The binder in this example covers a patch of Pseudomonas sarcosine oxidase where strands, loops and short stretches of helix meet. Aromatic and aliphatic side chains lie here alongside charged ones.

Target sequence: MIRFDTPPSVSLCTLEDLTDLARAGFRGTQTAEYLTSRGFSLPDAPNRAVTQPDGSHVARLSQTEYLLLGSRLDQGQRIADEEARWEQDHSANYLLPREDSHAWLQLSGSCIAQVMAKLCGVDLRPQAFGPGSVAQTSAARINVIVINLGVEAAPCVQILFDRASLAYFKSAMLDAMTEFGGRALEN

Starting binder, a 67-residue minibinder with three helices: QRERQRELDDKMAELAMKAYEAYKKKDLKEYKKAWRELYKLYYEFGDIFDSADEYLNRFFEYLDRFQ

The two are predicted to dock like this:
Amino acid sequence: MIRFDTPPSVSLCTLEDLTDLARAGFRGTQTAEYLTSRGFSLPDAPNRAVTQPDGSHVARLSQTEYLLLGSRLDQGQRIADEEARWEQDHSANYLLPREDSHAWLQLSGSCIAQVMAKLCGVDLRPQAFGPGSVAQTSAARINVIVINLGVEAAPCVQILFDRASLAYFKSAMLDAMTEFGGRALEN
Amino acid sequence: QRERQRELDDKMAELAMKAYEAYKKKDLKEYKKAWRELYKLYYEFGDIFDSADEYLNRFFEYLDRFQ
Repeated sequence: MIRFDTPPSVSLCTLEDLTDLARAGFRGTQTAEYLTSRGFSLPDAPNRAVTQPDGSHVARLSQTEYLLLGSRLDQGQRIADEEARWEQDHSANYLLPREDSHAWLQLSGSCIAQVMAKLCGVDLRPQAFGPGSVAQTSAARINVIVINLGVEAAPCVQILFDRASLAYFKSAMLDAMTEFGGRALEN
Repeated sequence: QRERQRELDDKMAELAMKAYEAYKKKDLKEYKKAWRELYKLYYEFGDIFDSADEYLNRFFEYLDRFQ
């Protein structure tokens, strides 16, 4: 025998529920200036995302709208602080609260494109949907924001959608993952 | 459709006024409350719009009137 017996590989796709982690939206004609003054590195075009040194992400949803996503690295503190410190004197920059309205999942692992192909008509393979890409589309018949935040060694996408649809979408995702041996993180 | 559109317009105008007043008073708690109500309203009327962005654009049309 040339190598140790190993159990058959199962899909390494895992689903994590990030819905309780901090995030916030900002929108306005002066929002880019505002966020830059607060120390964020911004995408230079809509439907792009940039990861910050602290692990937070900034996604650009339109010319004037940004979505800030907290990171497990600091338990979302950087983004929670930013929402709490929003300076309401900027007439062309409005806070868009996202915590009460949106659910948030992360799909990680080697079968992301295969799982997402069962739910979404947009081509989410890495060659079509590379790191830092954003798609505002439909998955499992609901409107979603999908963001590729992976790197080569750790593929992942994050998905945001209507909070009331969390149970439905999570169930649809787990069903799509079954063929590939995927599982939810329970803790 | 016309009745649903009028009902939405009335509710958006009311929420825009609440959000704007909270914004002027620097009352983040009331500001977030108005936005929470706006997102709940999207559930009921969102099918009128092609996207959530178009829904929010309609709301900002009302909000901008308070300048």

All structures and binding outcomes here are computed predictions, not measurements. Each mutant is made from, and compared with, the best design so far, called the working design.

## Mutant 1: Positions 32 and 53

Problem: True or false: p.Lys32Glu with p.Asp53Asn strengthens predicted binding.

Solution: False; predicted binding gets much weaker, so neither change is kept. Lys32, in binder helix 2, forms a salt bridge with the target's Glu83, while Asp53, in helix 3, has no steady contact. The mutant has no reliable pose. Placing acid against acid is the likely problem, though the pairing leaves that unproven.

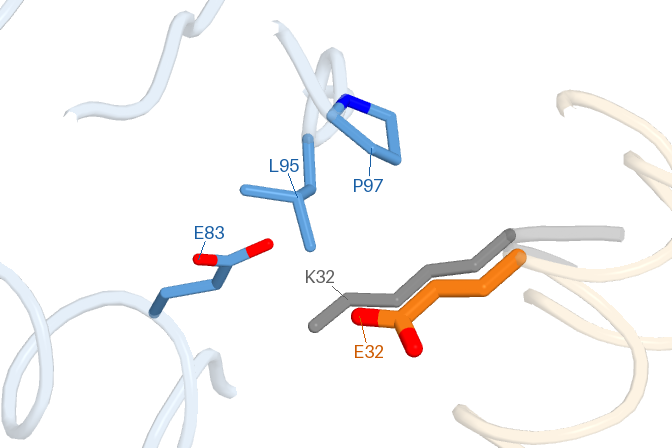
The p.Lys32Glu change near Glu83, Leu95 and Pro97, with the old side chain gray, the new one orange and target residues blue. In every panel, a dashed line is a polar contact in that particular model; the description keeps to bonds found in a majority of the models.

## Mutant 2: Positions 26 and 53

Problem: Would p.Lys26Arg with p.Asp53His be expected to hurt how this binder sticks?

Solution: Yes, the pair is predicted to hurt and is dropped. Lys26, in a binder loop, rests against the target's Gln88 and hydrogen-bonds to it through its own backbone. Arginine keeps the charge, and Asp53 has no steady contact to lose, yet the mutant's placement is uncertain. The contacts don't explain why.

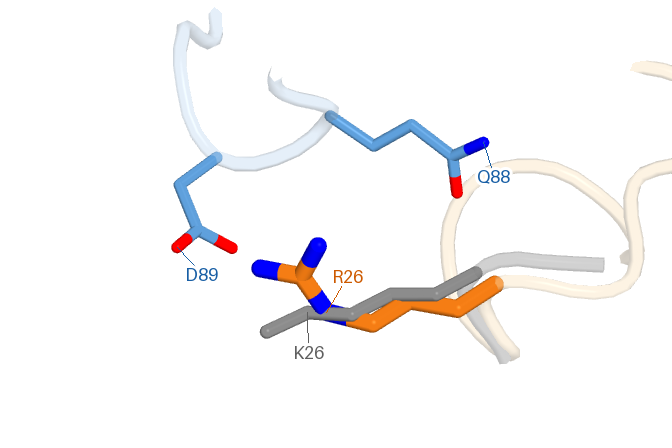
The p.Lys26Arg change, overlaid on the earlier design's pose, near target Gln88 and Asp89.

## Mutant 3: Positions 28 and 63

Problem: What do p.Leu28Ala and p.Leu63Phe do to the modelled strength of the complex?

Solution: They weaken it in the prediction and are discarded. Leu28, in binder helix 2, lies against the target's Trp86, but alanine only grazes Gln88. In helix 3, Phe63 meets the target's Tyr94 as leucine does. Binder Lys26 loses its hydrogen bond and Lys32 its packing, so the smaller residue 28 may loosen this edge.

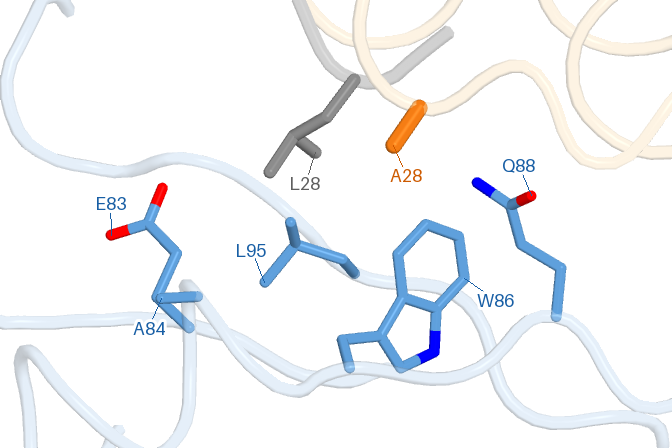
The p.Leu28Ala change near target Ala84, Trp86 and Gln88.

## Mutant 4: Positions 35 and 56

Problem: True or false: p.Trp35Phe with p.Leu56Glu strengthens predicted binding.

Solution: True, predicted binding improves, and both changes enter the working design. In binder helix 2, Trp35 covers the target's Leu96 and Pro97, and phenylalanine retains Pro97. In helix 3, Leu56 only brushes the target's Arg98, whereas glutamate forms a salt bridge with it, despite the target's Glu65 nearby.

Binder Tyr31, Lys32 and Tyr39 also gain contacts with target Pro97, Glu99 and Arg98, respectively, while Lys26 loses its hydrogen bond. Charge pairing plausibly helps, but neither change can take sole credit.

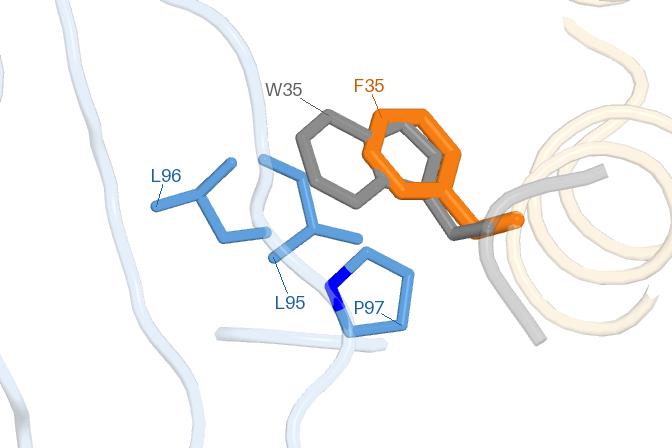
The p.Trp35Phe change near target Leu95, Leu96 and Pro97.

## Mutant 5: Position 23

Problem: Would p.Tyr23Trp be expected to hurt the binder's hold?

Solution: Yes, it's predicted to hurt, so tyrosine stays. From binder helix 1, Tyr23 nestles against the target's Trp86, Gln88 and Tyr94 and hydrogen-bonds to the His90 backbone. Tryptophan touches Trp86, Gln88 and His90 but loses the bond, and both it and binder Tyr31 lose Tyr94. The site seems to suit tyrosine's size and hydroxyl.

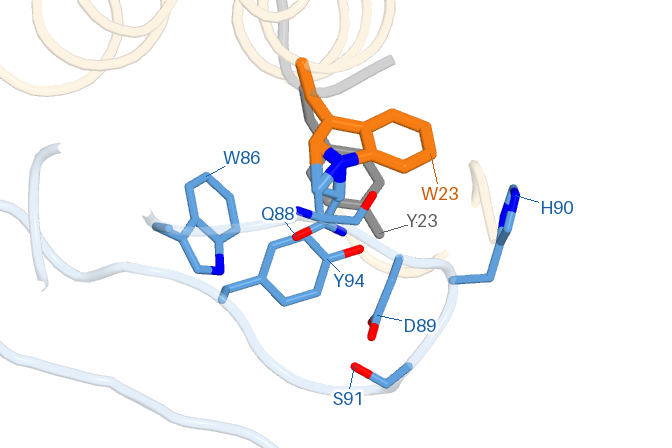
The p.Tyr23Trp change among target Trp86, Gln88, His90 and Tyr94.

## Mutant 6: Positions 28 and 32

Problem: What do p.Leu28Tyr and p.Lys32Tyr do to the modelled complex?

Solution: They sharply weaken predicted binding and are left behind. In the working design's helix 2, Leu28 touches the target's Ala84, while Lys32 lies against Pro97 and bridges to Glu83 and Glu99. With the tyrosines, no dependable pose emerges. Lost charge, added bulk or both could be responsible.

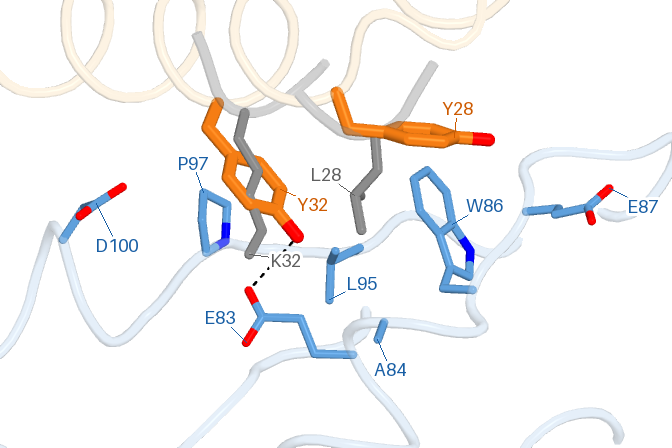
The p.Leu28Tyr and p.Lys32Tyr changes near target Glu83, Ala84, Trp86 and Pro97.

## Mutant 7: Positions 28 and 60

Problem: True or false: p.Leu28Asn with p.Phe60Thr strengthens predicted binding.

Solution: False; predicted binding gets far weaker, and neither stays. Binder residue 28 trades contact with the target's Ala84 for a hydrogen bond to the Glu83 backbone. Phe60, in helix 3, spans the target's Arg27, Tyr94 and Leu96, but threonine only hydrogen-bonds to Arg27.

Binder Tyr42 gains a bond to target Asp162, while binder Tyr23 and Tyr31 both lose target Tyr94. New hydrogen bonds apparently cannot repay the lost nonpolar packing.

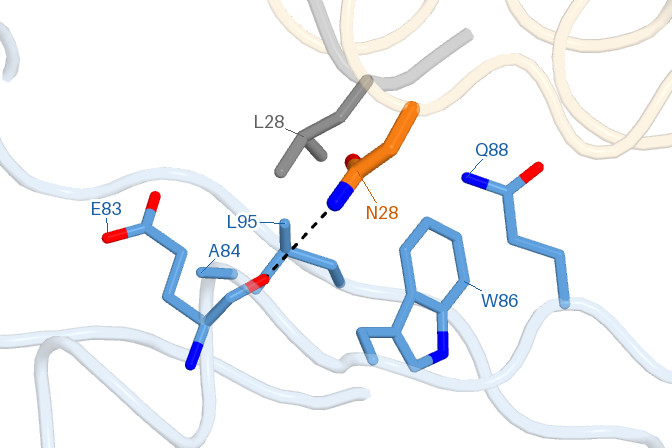
The p.Leu28Asn change near target Glu83, Ala84 and Trp86.

## Mutant 8: Positions 32 and 67

Problem: Would p.Lys32Tyr with p.Gln67Leu be expected to hurt binding?

Solution: Yes, the predicted damage is large, and the working design stands. Tyrosine cannot make binder Lys32's salt bridges to target Glu83 and Glu99. At the binder's tail, leucine lacks the amide that suits Gln67 to its hydrogen bond with target Tyr94. The mutant has no trustworthy pose, and either loss could matter.

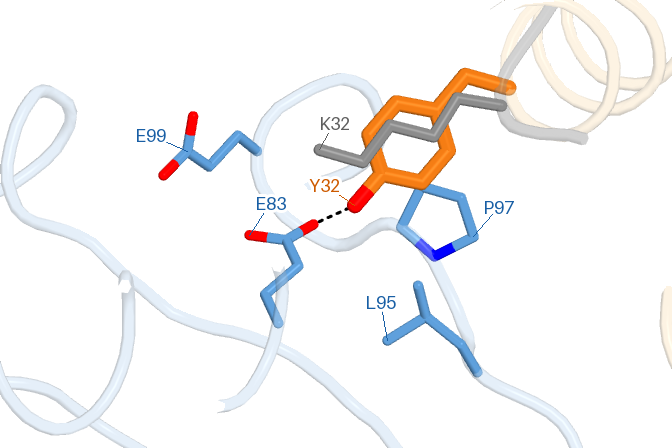
The p.Lys32Tyr change near target Glu83, Pro97 and Glu99.

## Mutant 9: Positions 35 and 56

Problem: What do p.Phe35Leu and p.Glu56Arg do to predicted binding strength?

Solution: They lower it in the model, so Phe35 and Glu56 remain. Binder Leu35 still meets the target's Pro97, although binder Tyr31 and Lys32 lose it. Arg56 reaches the target's Leu96 but replaces the salt bridge to Arg98 with like charges side by side. That repulsion probably contributes, even as binder Tyr39 gains a hydrogen bond to target Asp162.

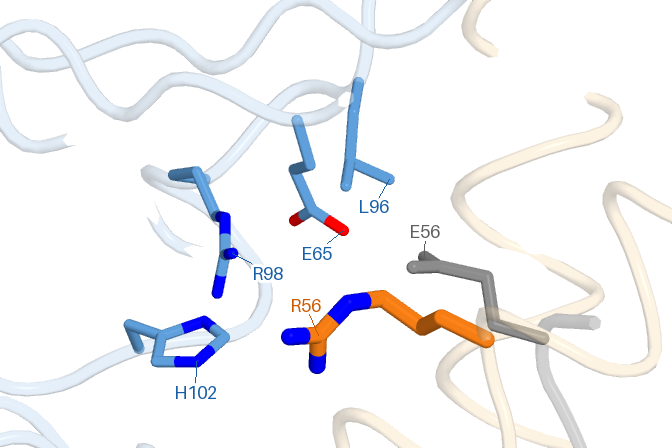
The p.Glu56Arg change near target Glu65, Leu96 and Arg98.

## Mutant 10: Position 31

Problem: True or false: p.Tyr31Arg strengthens predicted binding.

Solution: False; predicted binding drops steeply, and tyrosine is retained. Tyr31, in binder helix 2, fits against the target's Trp86, Tyr94, Leu95 and Pro97 and hydrogen-bonds to the Leu95 backbone. With arginine, the binder cannot be placed reliably. A flexible, charged chain is probably a poor substitute for a ring in this largely nonpolar spot.

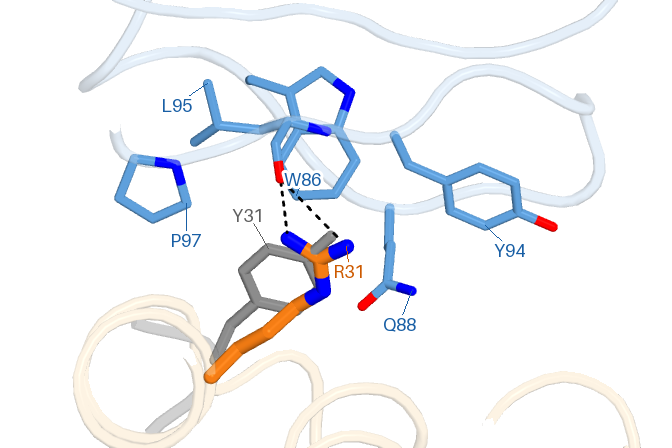
The p.Tyr31Arg change among target Trp86, Tyr94, Leu95 and Pro97.

## Mutant 11: Position 50

Problem: Would p.Asp50Ala be expected to hurt how the binder sticks?

Solution: No, it's actually predicted to help, and it joins the working design. Neither residue at this binder loop position touches the target steadily. Elsewhere, binder Tyr23 gains a hydrogen bond to the target's Ser91 backbone, while Tyr31 loses target Pro97 and Lys32 loses target Glu99. These shifts don't clearly explain the gain.

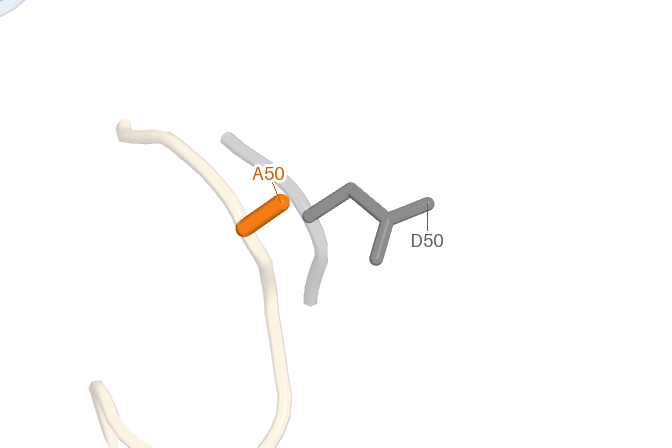
The p.Asp50Ala change, with no target residue close enough to draw.

## Mutant 12: Positions 23 and 63

Problem: What do p.Tyr23Arg and p.Leu63Pro do to the modelled complex?

Solution: They greatly weaken predicted binding and are set aside. Binder Tyr23 and Leu63 both lean on the target's Tyr94, and Tyr23 also bonds to the target backbone at His90 and Ser91. The mutant yields no convincing pose. Arginine removes a well-fitted ring and proline may disrupt helix 3, so either could be responsible.

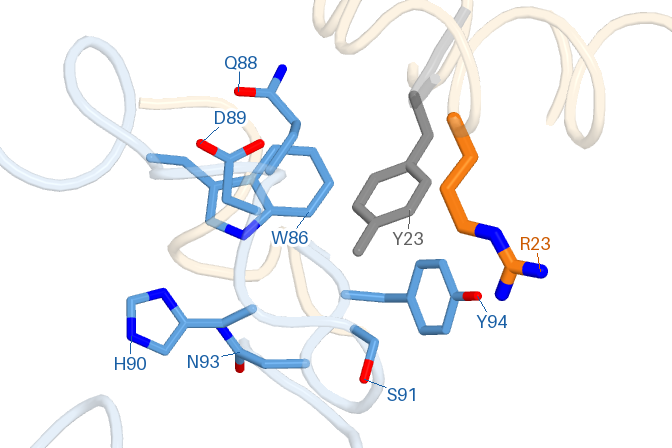
The p.Tyr23Arg change, overlaid on the earlier design's pose, near target Trp86, His90, Ser91 and Tyr94.

## Mutant 13: Positions 32 and 63

Problem: True or false: p.Lys32Glu with p.Leu63Tyr strengthens predicted binding.

Solution: False; predicted binding gets much weaker, and both are dropped. Glutamate again puts an acid where binder Lys32 pairs with the target's Glu83, while tyrosine adds bulk where Leu63 meets target Tyr94. The pose is unreliable. Large setbacks with different partner changes suggest that Lys32 matters, though it is never changed alone.

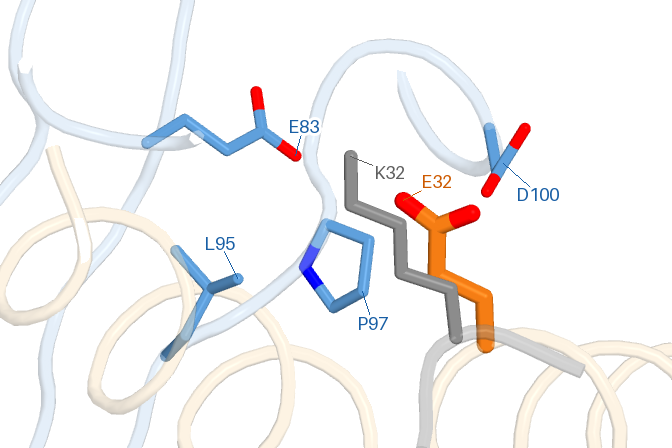
The p.Lys32Glu change, overlaid on the earlier design's pose, near target Glu83, Pro97 and Asp100.

## Mutant 14: Positions 52 and 60

Problem: Would p.Ala52Leu with p.Phe60Met be expected to hurt binding?

Solution: No, the pair is predicted to help and is carried forward. Both sit in binder helix 3. Ala52 has no steady contact, whereas leucine just reaches the target's Ser101 and His102. Met60 preserves phenylalanine's packing against the target's Arg27, Tyr94 and Leu96. Unlike threonine, it seems long and nonpolar enough for the site, but which change brings the gain is unresolved.

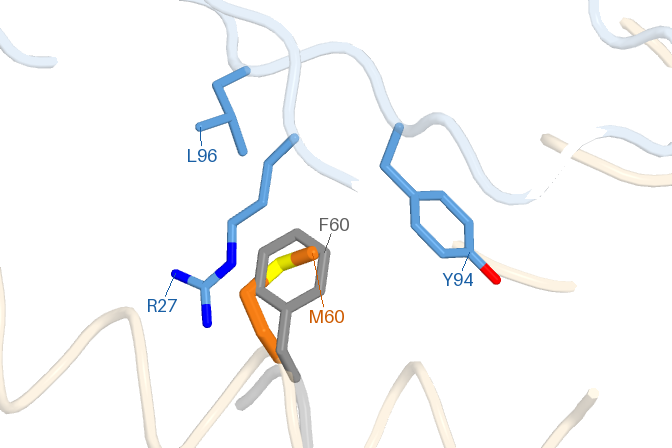
The p.Phe60Met change against target Arg27, Tyr94 and Leu96.

## Mutant 15: Positions 36 and 42

Problem: What do p.Arg36Lys and p.Tyr42Phe do to predicted binding strength?

Solution: Nothing notable in the prediction, so the working design is unchanged. In binder helix 2, Lys36 keeps arginine's salt bridge to the target's Asp100 but not its packing. Phe42 settles against the target's Asp162, which tyrosine only skims. Binder Tyr31 and Lys32 regain target Pro97 and Glu99, respectively. Preserving the charge and the ring may explain the tolerance.

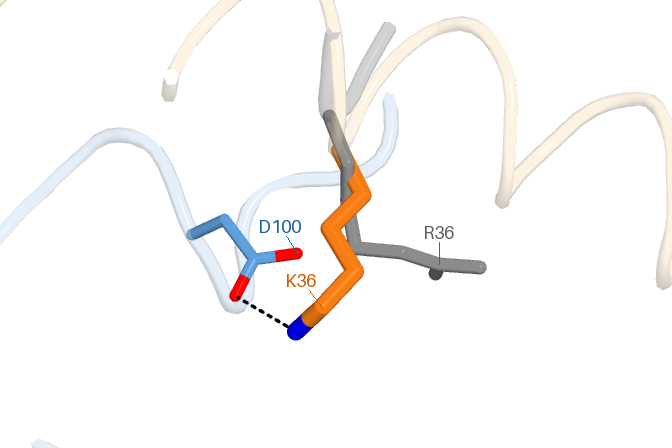
The p.Arg36Lys change beside target Asp100.

## What this target wants

The best design carries p.Trp35Phe, p.Asp50Ala, p.Ala52Leu, p.Leu56Glu and p.Phe60Met. It has a confidently modelled interface and is predicted to bind far better than the start.

Final binder: QRERQRELDDKMAELAMKAYEAYKKKDLKEYKKAFRELYKLYYEFGDIFASLDEYENRFMEYLDRFQ

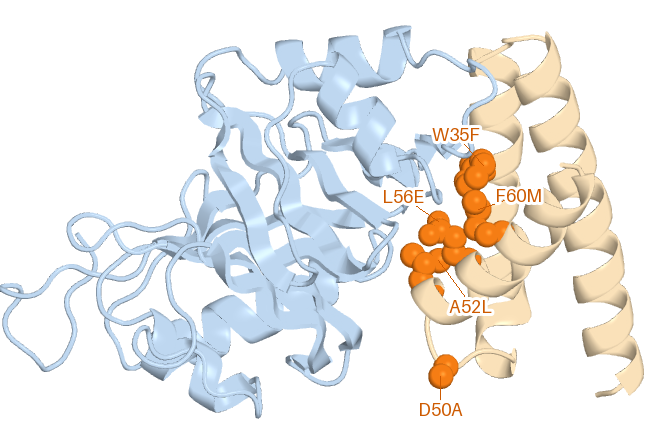
The final complex, with the target pale blue, the binder pale orange and side chains that differ from the start as orange spheres.

The predictions favor a nonpolar core over the target's Trp86 and Tyr94 to Pro97. The binder's Tyr23 and Tyr31 combine ring packing with hydrogen bonds to the target backbone, and these positions have the clearest evidence, since each is changed alone. Paired changes point toward leucine at 28 and 63, phenylalanine at 35 and a long nonpolar side chain such as methionine at 60.

Around that core, the predictions favor complementary charges: binder Lys32 facing target Glu83, arginine or lysine at 36 facing Asp100, and Glu56 facing Arg98. Alanine is preferred to aspartate at binder position 50, for unclear reasons. They argue against reversing the charge at 32 or 56, replacing the tyrosines at 23 or 31, putting proline in helix 3, and trading nonpolar packing for small polar side chains.